The most distinctive feature of this site is Arg72, a target arginine whose positive charge lies within reach of two acidic residues on the binder, Asp17 and Asp20. The target is a MarR family transcriptional regulator from Pseudomonadota, a member of a large family of DNA-binding proteins. The binder is a minibinder of 64 residues, built from three helices. Every structure here is modelled, and every reported effect on binding comes from a computed interface score, not an experiment.

Target sequence: MSQDAHDQVLITLRRIIQAIDIHSRSLKKKSGLTTPQLLIMQAISKLGVVPIRALATQVNLSQATVTTIIDRLEAHGLVSRERSQEDKRKVHALLTDKGRQLLEQAPEPMQAHFVSRFKELQEWEKGMLVASLQRLADLMDAPDADDTFLTDEPERPQF

Starting design: SDEVKKELERLELKLVDMMDDGADQDSMARVAHEMWEVARKAGLSSSSLSSPAQYYNLQYQFSQ

The two are predicted to dock like this:
């Protein structure tokens, strides 16, 4: 295997990382949201009235981190908390009207644009890209020594 | 163990705080790499880390 192929893979990965970074900065500039904040707001909108643990599982963050992010979203008027009448130990996060409006305005053009263009590819091109990226992710994984503690919980969703 | 889990949670929160505060990329990359090292020494896969940690650890490794 040539050294040039190895270098081309690494260069391409760096370009992808830079594109993701640019998108994350654009999200923050346009909406004021970080990616974890966006994911939590999307999970609240999708799942409705659920306990904090379910949100944490959905977004692949610890309950402590999710609680902290919800506190900040509440302080900015994007989320409100209500305590369940059935079980007062359960706290439910809900989007405010401001939060729902901000989530609707969050930039999707780059992701939607990518998906639109990807759908126009030939099936062999789609298969090649998916297979190559999956294989590359496998090559970049940690050794088989494993997720002993975090594996006991449901696997967290990826971006 | 519980000590590893607590340390990873502390670093995860630190990383998310830095993202919210607009910290520089190199500082966030170093925290994410520390999370990767804690996980690696405990025998955990890098895929067990939160998505921000995985992303910024990649930045650290490609900046070396």
């Amino acid at each position: 295997m040539s050294q040039d192929a190895h270098d081309q893979v690494l260069i391409t990965l760096r370009r992808i990382i830079q594109a993701i970074d640019i998108h994350s900065r654009s999200l923050k500039k346009k909406s004021g949201l970080t990616t974890p904040q966006l994911l939590i707001m999307q999970a609240i909108s999708k799942l409705g009235v659920v306990p904090i643990r379910a949100l944490a599982t959905q977004v692949n963050l610890s309950q402590a981190t999710v609680t902290t992010i919800i506190d900040r979203l509440e302080a900015h008027g994007l989320v409100s908390r209500e305590r369940s009448q059935e079980d007062k130990r359960k706290v439910h996060a809900l989007l405010t009207d401001k939060g729902r409006q901000l989530l609707e305005q969050a930039p999707e053009p780059m992701q939607a644009h990518f998906v639109s263009r990807f759908k126009e590819l030939q099936e062999w091109e789609k298969g090649m890209l998916v297979a190559s990226l999956q294989r590359l992710a496998d090559l970049m994984d940690a050794p088989d020594a494993d997720d002993t503690f975090l594996t006991d919980e449901p696997e967290r969703p990826q971006f | 163990s519980d000590e590893v889990k607590k340390e990873l949670e502390r670093l995860e929160l630190k990383l998310v705080d830095m993202m919210d505060d607009g910290a520089d990329q190199d500082s966030m990359a170093r925290v994410a790499h520390e999370m990767w090292e804690v996980a690696r020494k405990a025998g955990l896969s890098s895929s067990s880390l939160s998505s921000p940690a995985q992303y910024y650890n990649l930045q650290y490794q490609f900046s070396q």

Around target Arg72, the site combines polar and greasy patches. Binder helix 1 runs past target Ser62, Thr65, Thr68 and Ile69, with Glu12 hydrogen bonding to Ser62 and Thr65. Binder helix 3 covers a hydrophobic strip on the target formed by Leu10, Leu13, Ile17 and Met140, using Leu58, Gln59 and Phe62. Between these regions lie target Asp21 and Lys28, which offer charges of opposite sign. The starting design is the first current lead.

### Variant 1: M19Q

According to the structural model, M19Q decreases binding to the target. Met19, on helix 1, rests against target Pro36. Gln19 still touches that proline, although the pose shifts. A likely reason is that a polar amide suits a greasy proline less well than methionine does. The starting design remains the current lead.

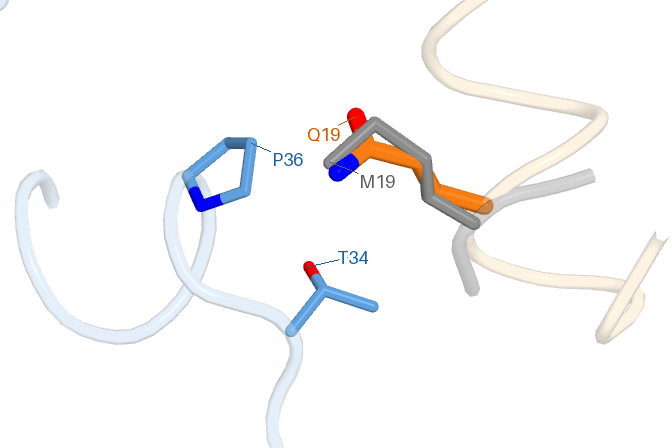
Close-up of M19Q beside target Thr34 and Pro36, with the old side chain in gray, the new one in orange and the target's residues in blue. Dashes in these pictures mark polar contacts in a single prediction; the text goes by what most predictions agree on, which may be fewer bonds.

### Variant 2: L44I and L58R

Applied to this binder, L44I and L58R together are predicted to be strongly detrimental to binding the target. Leu44, in a loop, only grazes target Asp147, whereas Leu58, on helix 3, sits against target Ile17. With both mutations the model finds no reliable placement, so no new contacts can be described. Arginine's charge probably fits poorly beside Ile17, but the pair does not separate the two effects. The lead is unchanged.

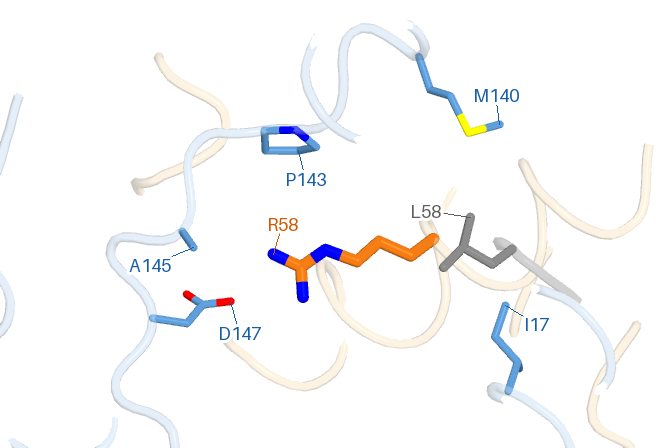
Close-up of L58R with target Ile17, Met140, Pro143, Ala145 and Asp147.

### Variant 3: S1T

If this binder is edited by S1T, it is expected to bind the target just as strongly. Ser1 lies in the loop at the start of the chain and has no lasting contact with the target; neither does Thr1. The pose moves a little, bringing Glu12 against target Ser62 and the backbone of Leu49 into a hydrogen bond with target Asn60. Exchanging one small hydroxyl side chain for another away from the interface plausibly matters little. The mutation is not carried forward.

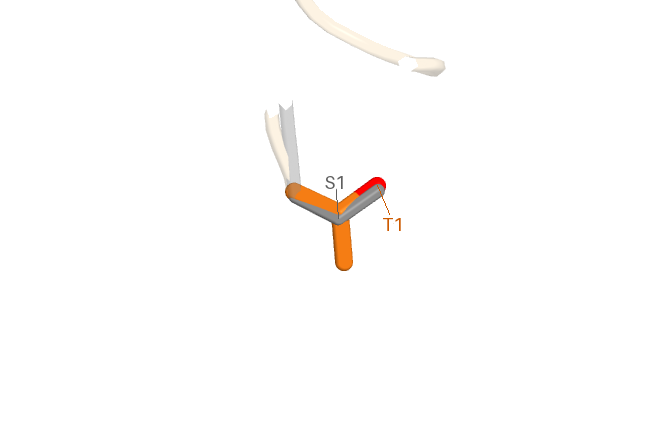
Close-up of S1T, with the old binder laid onto the new pose and no target residue close enough to be drawn.

### Variant 4: D21P

According to the structural model, D21P sharply decreases binding to the target. Asp21, near the end of helix 1, makes only a marginal contact with target Lys28. With Pro21 the complex no longer has a dependable predicted pose. So slight a contact hardly accounts for so large an effect; more likely, proline disturbs the helix that carries neighbouring contact residues. The starting design stays in the lead.

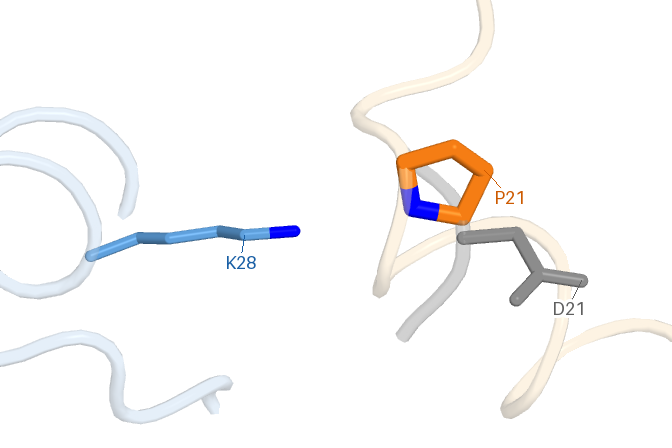
Close-up of D21P with target Lys28.

### Variant 5: S46Y

Applied to this binder, S46Y is predicted to be neutral for binding the target. Ser46, in a loop, lies at the margin of target Asp141. Tyr46 rests against that aspartate, and its backbone hydrogen bonds to it. Ser47 also gains hydrogen bonds to Asp141, while Phe62 loses its contact with target Met140. The gains and the loss may roughly cancel. The current lead does not change.

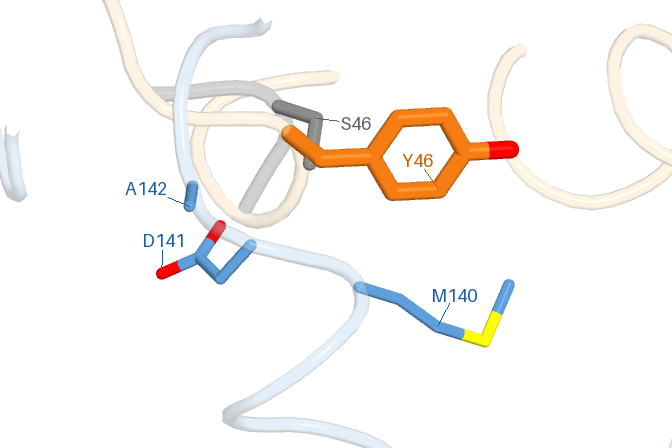
Close-up of S46Y with target Met140, Asp141 and Ala142.

### Variant 6: L58W and Q59R

If this binder is edited by L58W and Q59R, it is expected to bind the target less strongly. Both positions are on helix 3 and touch target Ile17. Trp58 keeps that contact and adds Met140, while Arg59 forms a salt bridge with target Asp21. Elsewhere, Asp20 exchanges its hydrogen bond to target Gln37 for one to Thr34, and Tyr55 leaves Ile20. The new contacts look favourable, so they do not explain the decline; the bulk of tryptophan may force the shift in pose. Neither mutation is kept.

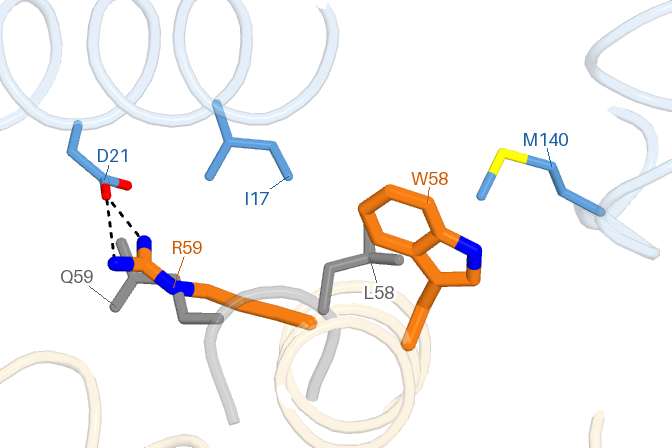
Close-up of L58W and Q59R with target Ile17, Asp21 and Met140.

### Variant 7: E9H and L44E

According to the structural model, E9H and L44E together greatly decrease binding to the target. Glu9, on helix 1, lies against target Ser62, and Leu44 only skirts target Asp147. The variant has no trustworthy pose. One possible factor is repulsion between Glu44 and Asp147, which are both acidic, but the share of each mutation remains unknown. The starting design is still the lead.

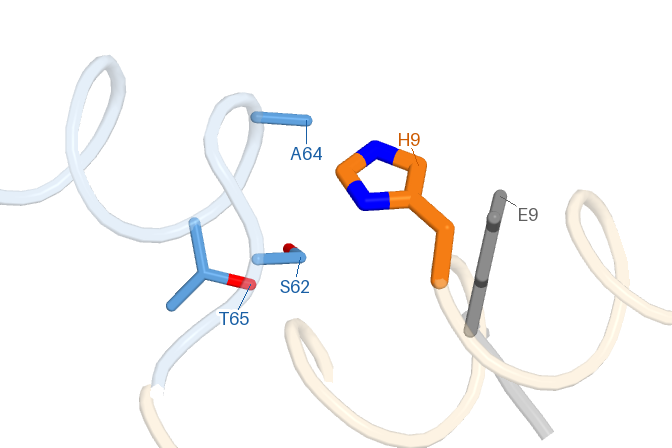
Close-up of E9H with target Ser62, Ala64 and Thr65.

### Variant 8: V16L, D20P and Q25M

Applied to this binder, V16L, D20P and Q25M together are predicted to be severely detrimental to binding the target. In the lead, Val16 packs against target Thr65 and Ile69, Asp20 forms a salt bridge with Arg72 and hydrogen bonds to Lys28 and Gln37, and Gln25 hydrogen bonds to Asp21. None of these can be traced in the variant, whose placement is unreliable. Proline at position 20 removes the acid facing Arg72 and may disturb the helix, though the mutations are not tested separately. The lead stands.

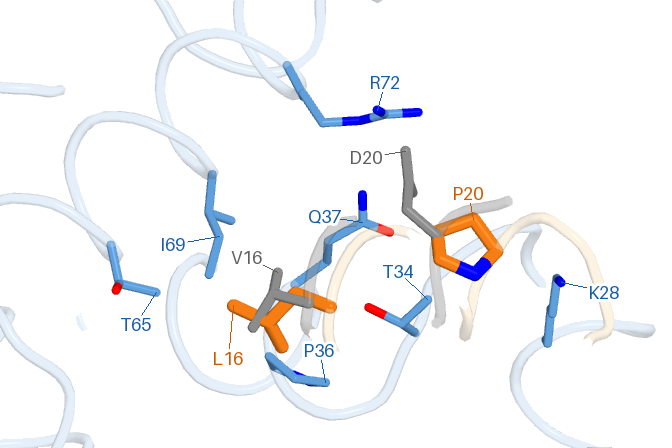
Close-up of D20P and V16L with target Lys28, Thr34, Pro36, Gln37, Thr65, Ile69 and Arg72.

### Variant 9: F62L

If this binder is edited by F62L, it is expected to bind the target more strongly. Phe62, on helix 3, covers target Leu10, Leu13, Ile17 and Met140. Leu62 keeps only Leu13 and Ile17, and in the shifted pose binder Glu37 comes near target Asp144, a pairing of like charges. The contacts alone therefore do not explain the gain; a smaller hydrophobic side chain may simply fit more easily here. F62L is carried forward and defines the new current lead.

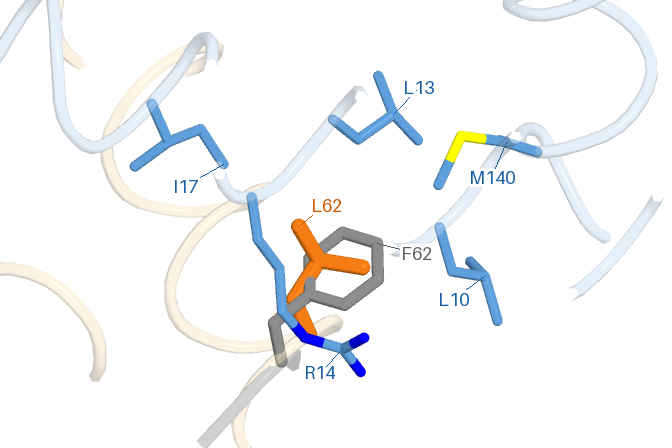
Close-up of F62L with target Leu10, Leu13, Arg14, Ile17 and Met140.

### Variant 10: M19Q, D20E and Q59H

According to the structural model, M19Q, D20E and Q59H together increase binding to the target. Gln19 still touches target Pro36, and its backbone now hydrogen bonds to Lys28. Glu20 retains the salt bridge with Arg72 and the hydrogen bonds to Lys28 and Gln37, while also packing on Thr34 and Arg72. His59 stays against Ile17, and Glu37 no longer sits near Asp144. The longer acid at position 20 may reach its neighbours better, but the gain belongs to the set. All three mutations join F62L in the new lead.

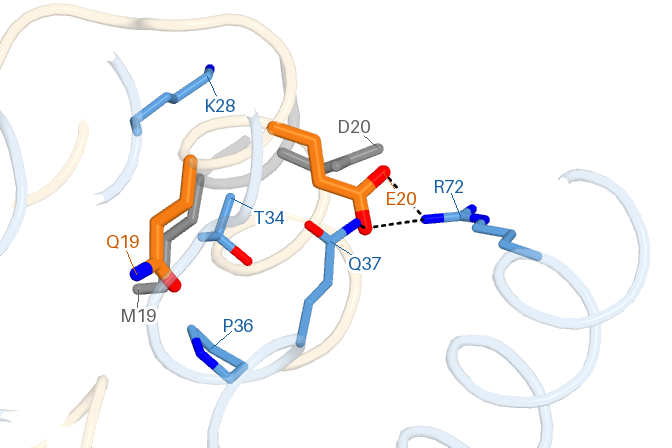
Close-up of D20E and M19Q with target Lys28, Thr34, Pro36, Gln37 and Arg72.

### Variant 11: E9M, E12R and Q25Y

Applied to this binder, E9M, E12R and Q25Y together are predicted to be highly detrimental to binding the target. Glu9 touches target Ser62, Gln25 hydrogen bonds to Asp21, and Glu12 packs on Leu61, Ser62 and Thr65 while hydrogen bonding to Ser62 and Thr65. The model offers no secure pose for the replacements. Reversing the charge at position 12 may upset its hydrogen bonding, although no single mutation can be blamed. The current lead is retained.

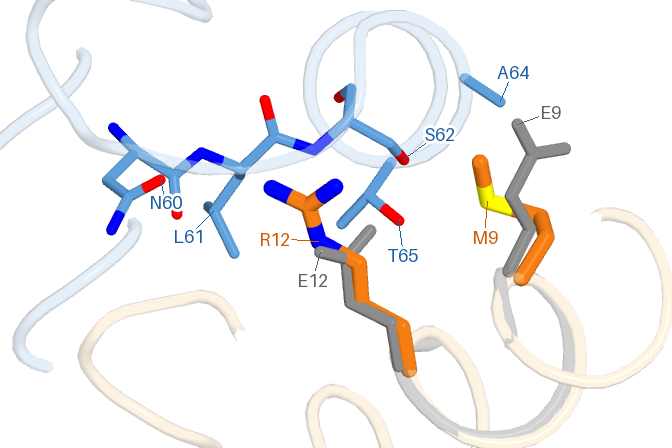
Close-up of E12R and E9M, with the variant laid onto the earlier design's pose and target Asn60, Leu61, Ser62, Ala64 and Thr65 drawn.

### Variant 12: D26E, S51E and P52V

If this binder is edited by D26E, S51E and P52V, it is expected to bind the target less strongly. Residue 26, on helix 2, has no steady target contact before or after. Ser51, on helix 3, hydrogen bonds to target Asn60, whereas Glu51 merely approaches Leu39. Pro52 leaves Leu61, and Val52 rests on Pro36 instead. Losing the hydrogen bonds to Asn60 may contribute, but the mutations are tested only together. None is adopted.

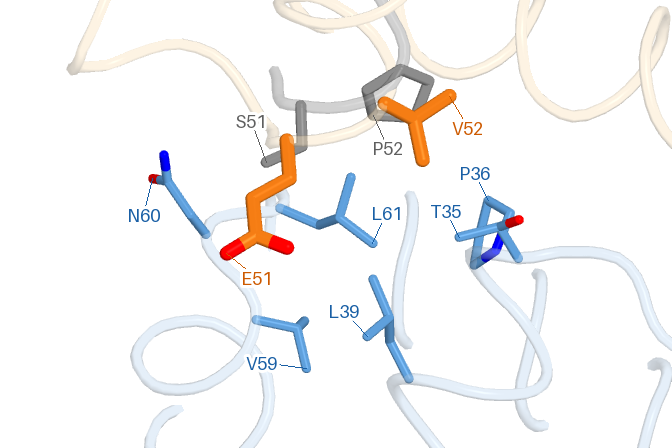
Close-up of S51E and P52V with target Thr35, Pro36, Leu39, Val59, Asn60 and Leu61.

### Variant 13: G22D and Q25I

According to the structural model, G22D and Q25I together increase binding to the target. Gly22, in the loop after helix 1, hardly meets target Lys28; Asp22 forms a salt bridge with it. At position 25, on helix 2, a hydrogen bond to target Asp21 gives way to packing by Ile25. Tyr56 now hydrogen bonds to Asp21, although Gln19 loses its backbone hydrogen bond to Lys28. The new pairing of opposite charges is a plausible source of the gain, not an isolated one. Both mutations enter the current lead.

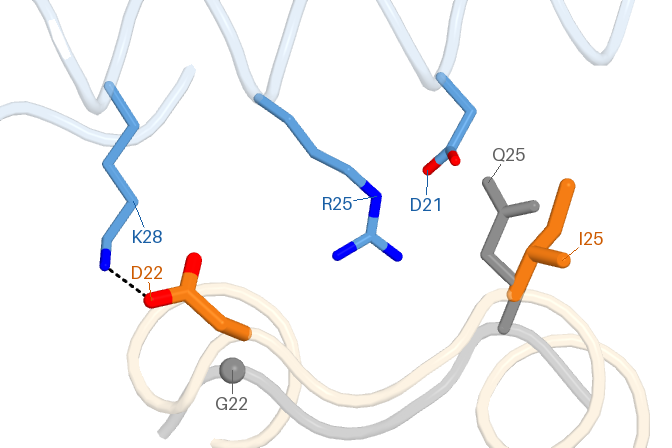
Close-up of Q25I and G22D with target Asp21, Arg25 and Lys28.

### Variant 14: N57Y

Applied to this binder, N57Y is predicted to be detrimental to binding the target. Neither Asn57 nor Tyr57, on helix 3, has a steady target contact. The pose nevertheless shifts: Tyr56 loses target Asp21 and Leu49 loses Asn60, while Ser51 regains Asn60 and Pro52 regains Leu61. The effect is therefore indirect, perhaps because the bulkier tyrosine displaces its surroundings. The lead keeps Asn57.

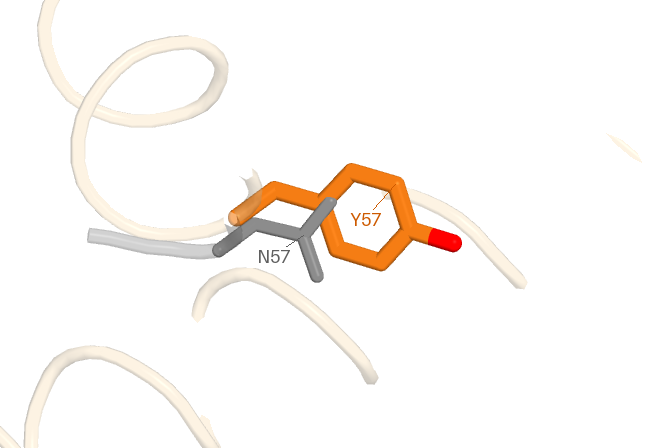
Close-up of N57Y, with no target residue close enough to be drawn.

### Variant 15: E12R and L62Y

If this binder is edited by E12R and L62Y, it is expected to bind the target far less strongly. Glu12 holds target Ser62 and Thr65 through hydrogen bonds, and Leu62 packs on Leu13 and Arg14 while its backbone hydrogen bonds to Arg14. No credible pose emerges for the variant. Tyrosine brings bulk and a polar hydroxyl to a position where leucine is accepted, but its effect cannot be separated from that of E12R. The lead is unaltered.

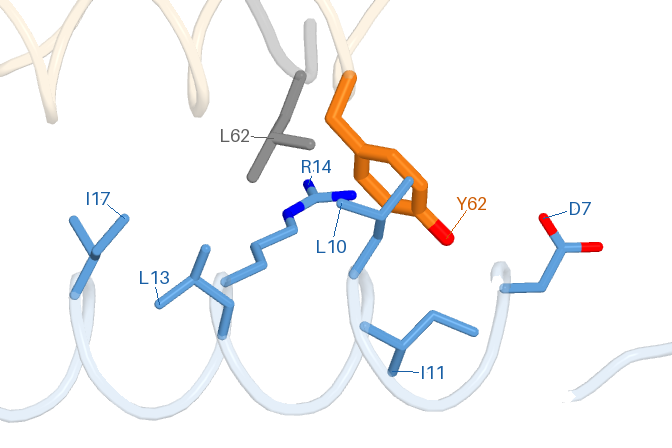
Close-up of L62Y with target Asp7, Leu10, Ile11, Leu13, Arg14 and Ile17.

### Variant 16: L58D

According to the structural model, L58D decreases binding to the target. Leu58 packs on target Ile17; Asp58 scarcely reaches it. Gln19 regains its backbone hydrogen bond to Lys28 and Ser51 one to Asn60, yet these gains do not compensate. Here the mutation stands alone, and the likely reason is that a charged side chain is a poor partner for isoleucine. Leu58 stays in the lead.

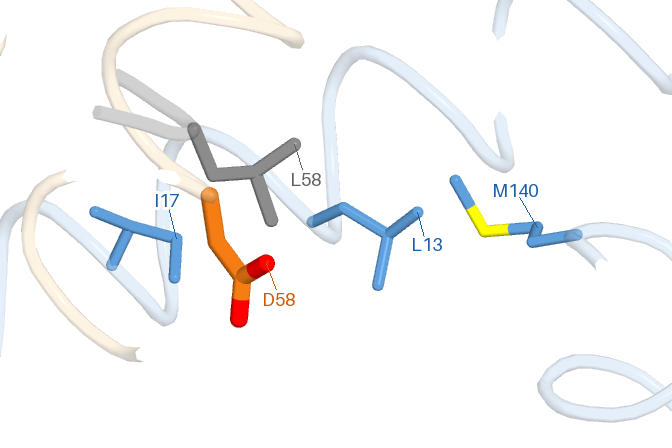
Close-up of L58D with target Leu13, Ile17 and Met140.

### Variant 17: E12D and Q19M

Applied to this binder, E12D and Q19M together are predicted to be detrimental to binding the target. Asp12 keeps a hydrogen bond to target Thr65 but loses Leu61 and Ser62. Met19 touches Pro36, just as Gln19 does. The shorter acid may not reach all of its former partners, though the return to methionine could also contribute. The current lead remains in place.

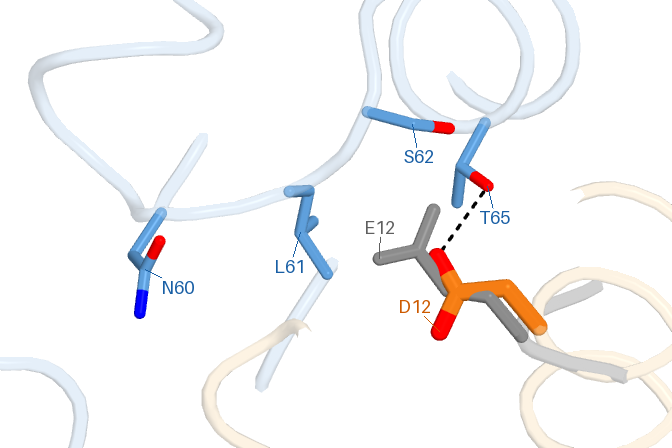
Close-up of E12D with target Asn60, Leu61, Ser62 and Thr65.

### Variant 18: E9V and E12K

If this binder is edited by E9V and E12K, it is expected to bind the target much less strongly. The lead places Glu9 against target Ser62 and Glu12 among Leu61, Ser62 and Thr65. With both acids replaced, no pose can be relied on. Losing two negative charges may remove favourable polar interactions, but the pair leaves their separate weights open. Both glutamates are retained.

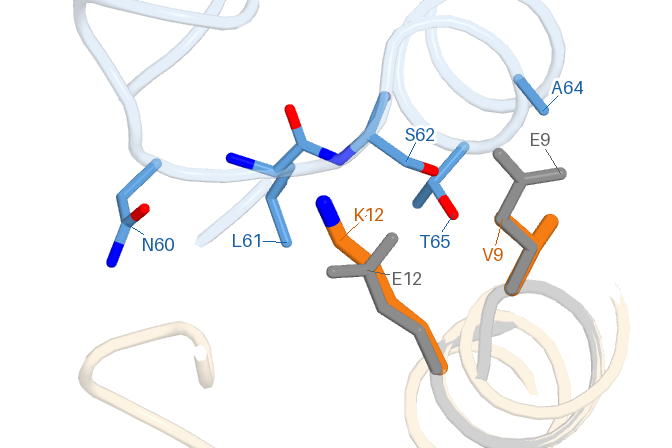
Close-up of E12K and E9V, with the variant laid onto the earlier design's pose and target Asn60, Leu61, Ser62, Ala64 and Thr65 drawn.

### Variant 19: E9D, E12A and Y55F

According to the structural model, E9D, E12A and Y55F together strongly decrease binding to the target. Asp9 hydrogen bonds to target Ser62, and Phe55 still packs on Ile20, but Ala12 has no steady target contact. Tyr56 also loses Asp21, and Leu49 loses Asn60. Alanine cannot replace the hydrogen bonds of the Glu12 side chain, which probably accounts for part of the drop. The lead is not replaced.

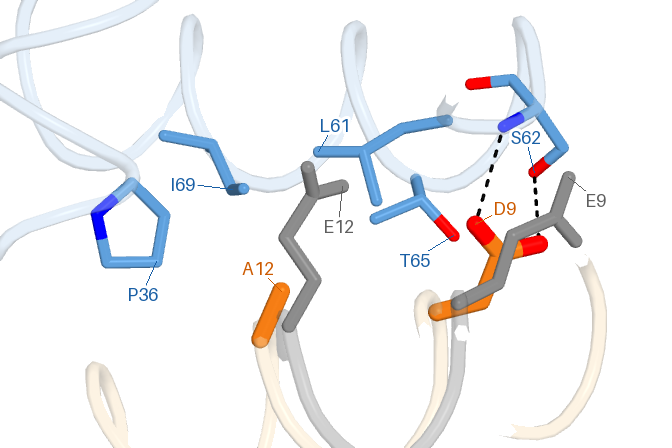
Close-up of E12A and E9D, with the old binder laid onto the new pose and target Pro36, Leu61, Ser62, Thr65 and Ile69 drawn.

### The final design

The overall best is the design that carries F62L, M19Q, D20E, Q59H, G22D and Q25I. Its predicted binding is far stronger than that of the starting design, and its modelled interface is confident.

Final design: SDEVKKELERLELKLVDMQEDDADIDSMARVAHEMWEVARKAGLSSSSLSSPAQYYNLHYQLSQ

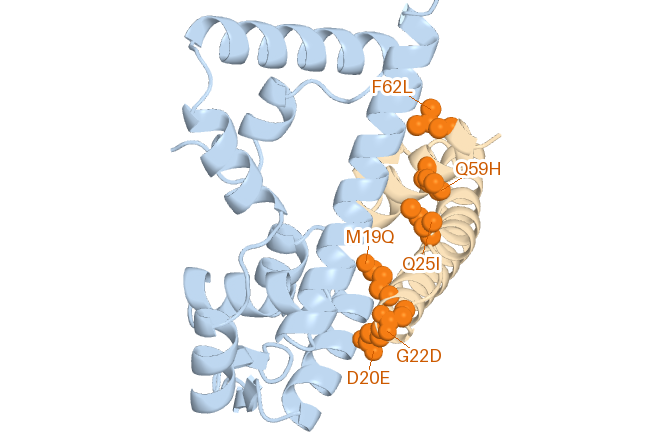
The whole final complex, with the target in pale blue, the binder in pale orange and the side chains that differ from the start as orange spheres.

### What this target wants from a binder

The predictions favor acidic side chains on helix 1 opposite the target's polar and basic residues. Position 20 needs an acid that can pair with Arg72; glutamate appears in the best design, though its gain comes within a set. Asp17 also pairs with Arg72 and is never varied. Glutamate is favored at position 12, beside Ser62 and Thr65: every replacement tried there accompanies a loss, but always alongside other mutations. The same caution applies to Glu9. An acid at position 22 can pair with Lys28, and isoleucine at 25 is accepted alongside it.

On helix 3, position 58 calls for a hydrophobic side chain of moderate size against Ile17; aspartate alone is predicted to weaken binding. Position 62 favors leucine over phenylalanine, the clearest single gain. Position 19 depends on context, since glutamine is unfavorable alone in the starting design but present in the best one.

The main things to avoid are proline near the end of helix 1, where D21P alone is strongly unfavorable, charge against Ile17, and added bulk at position 57, even though that residue does not touch the target.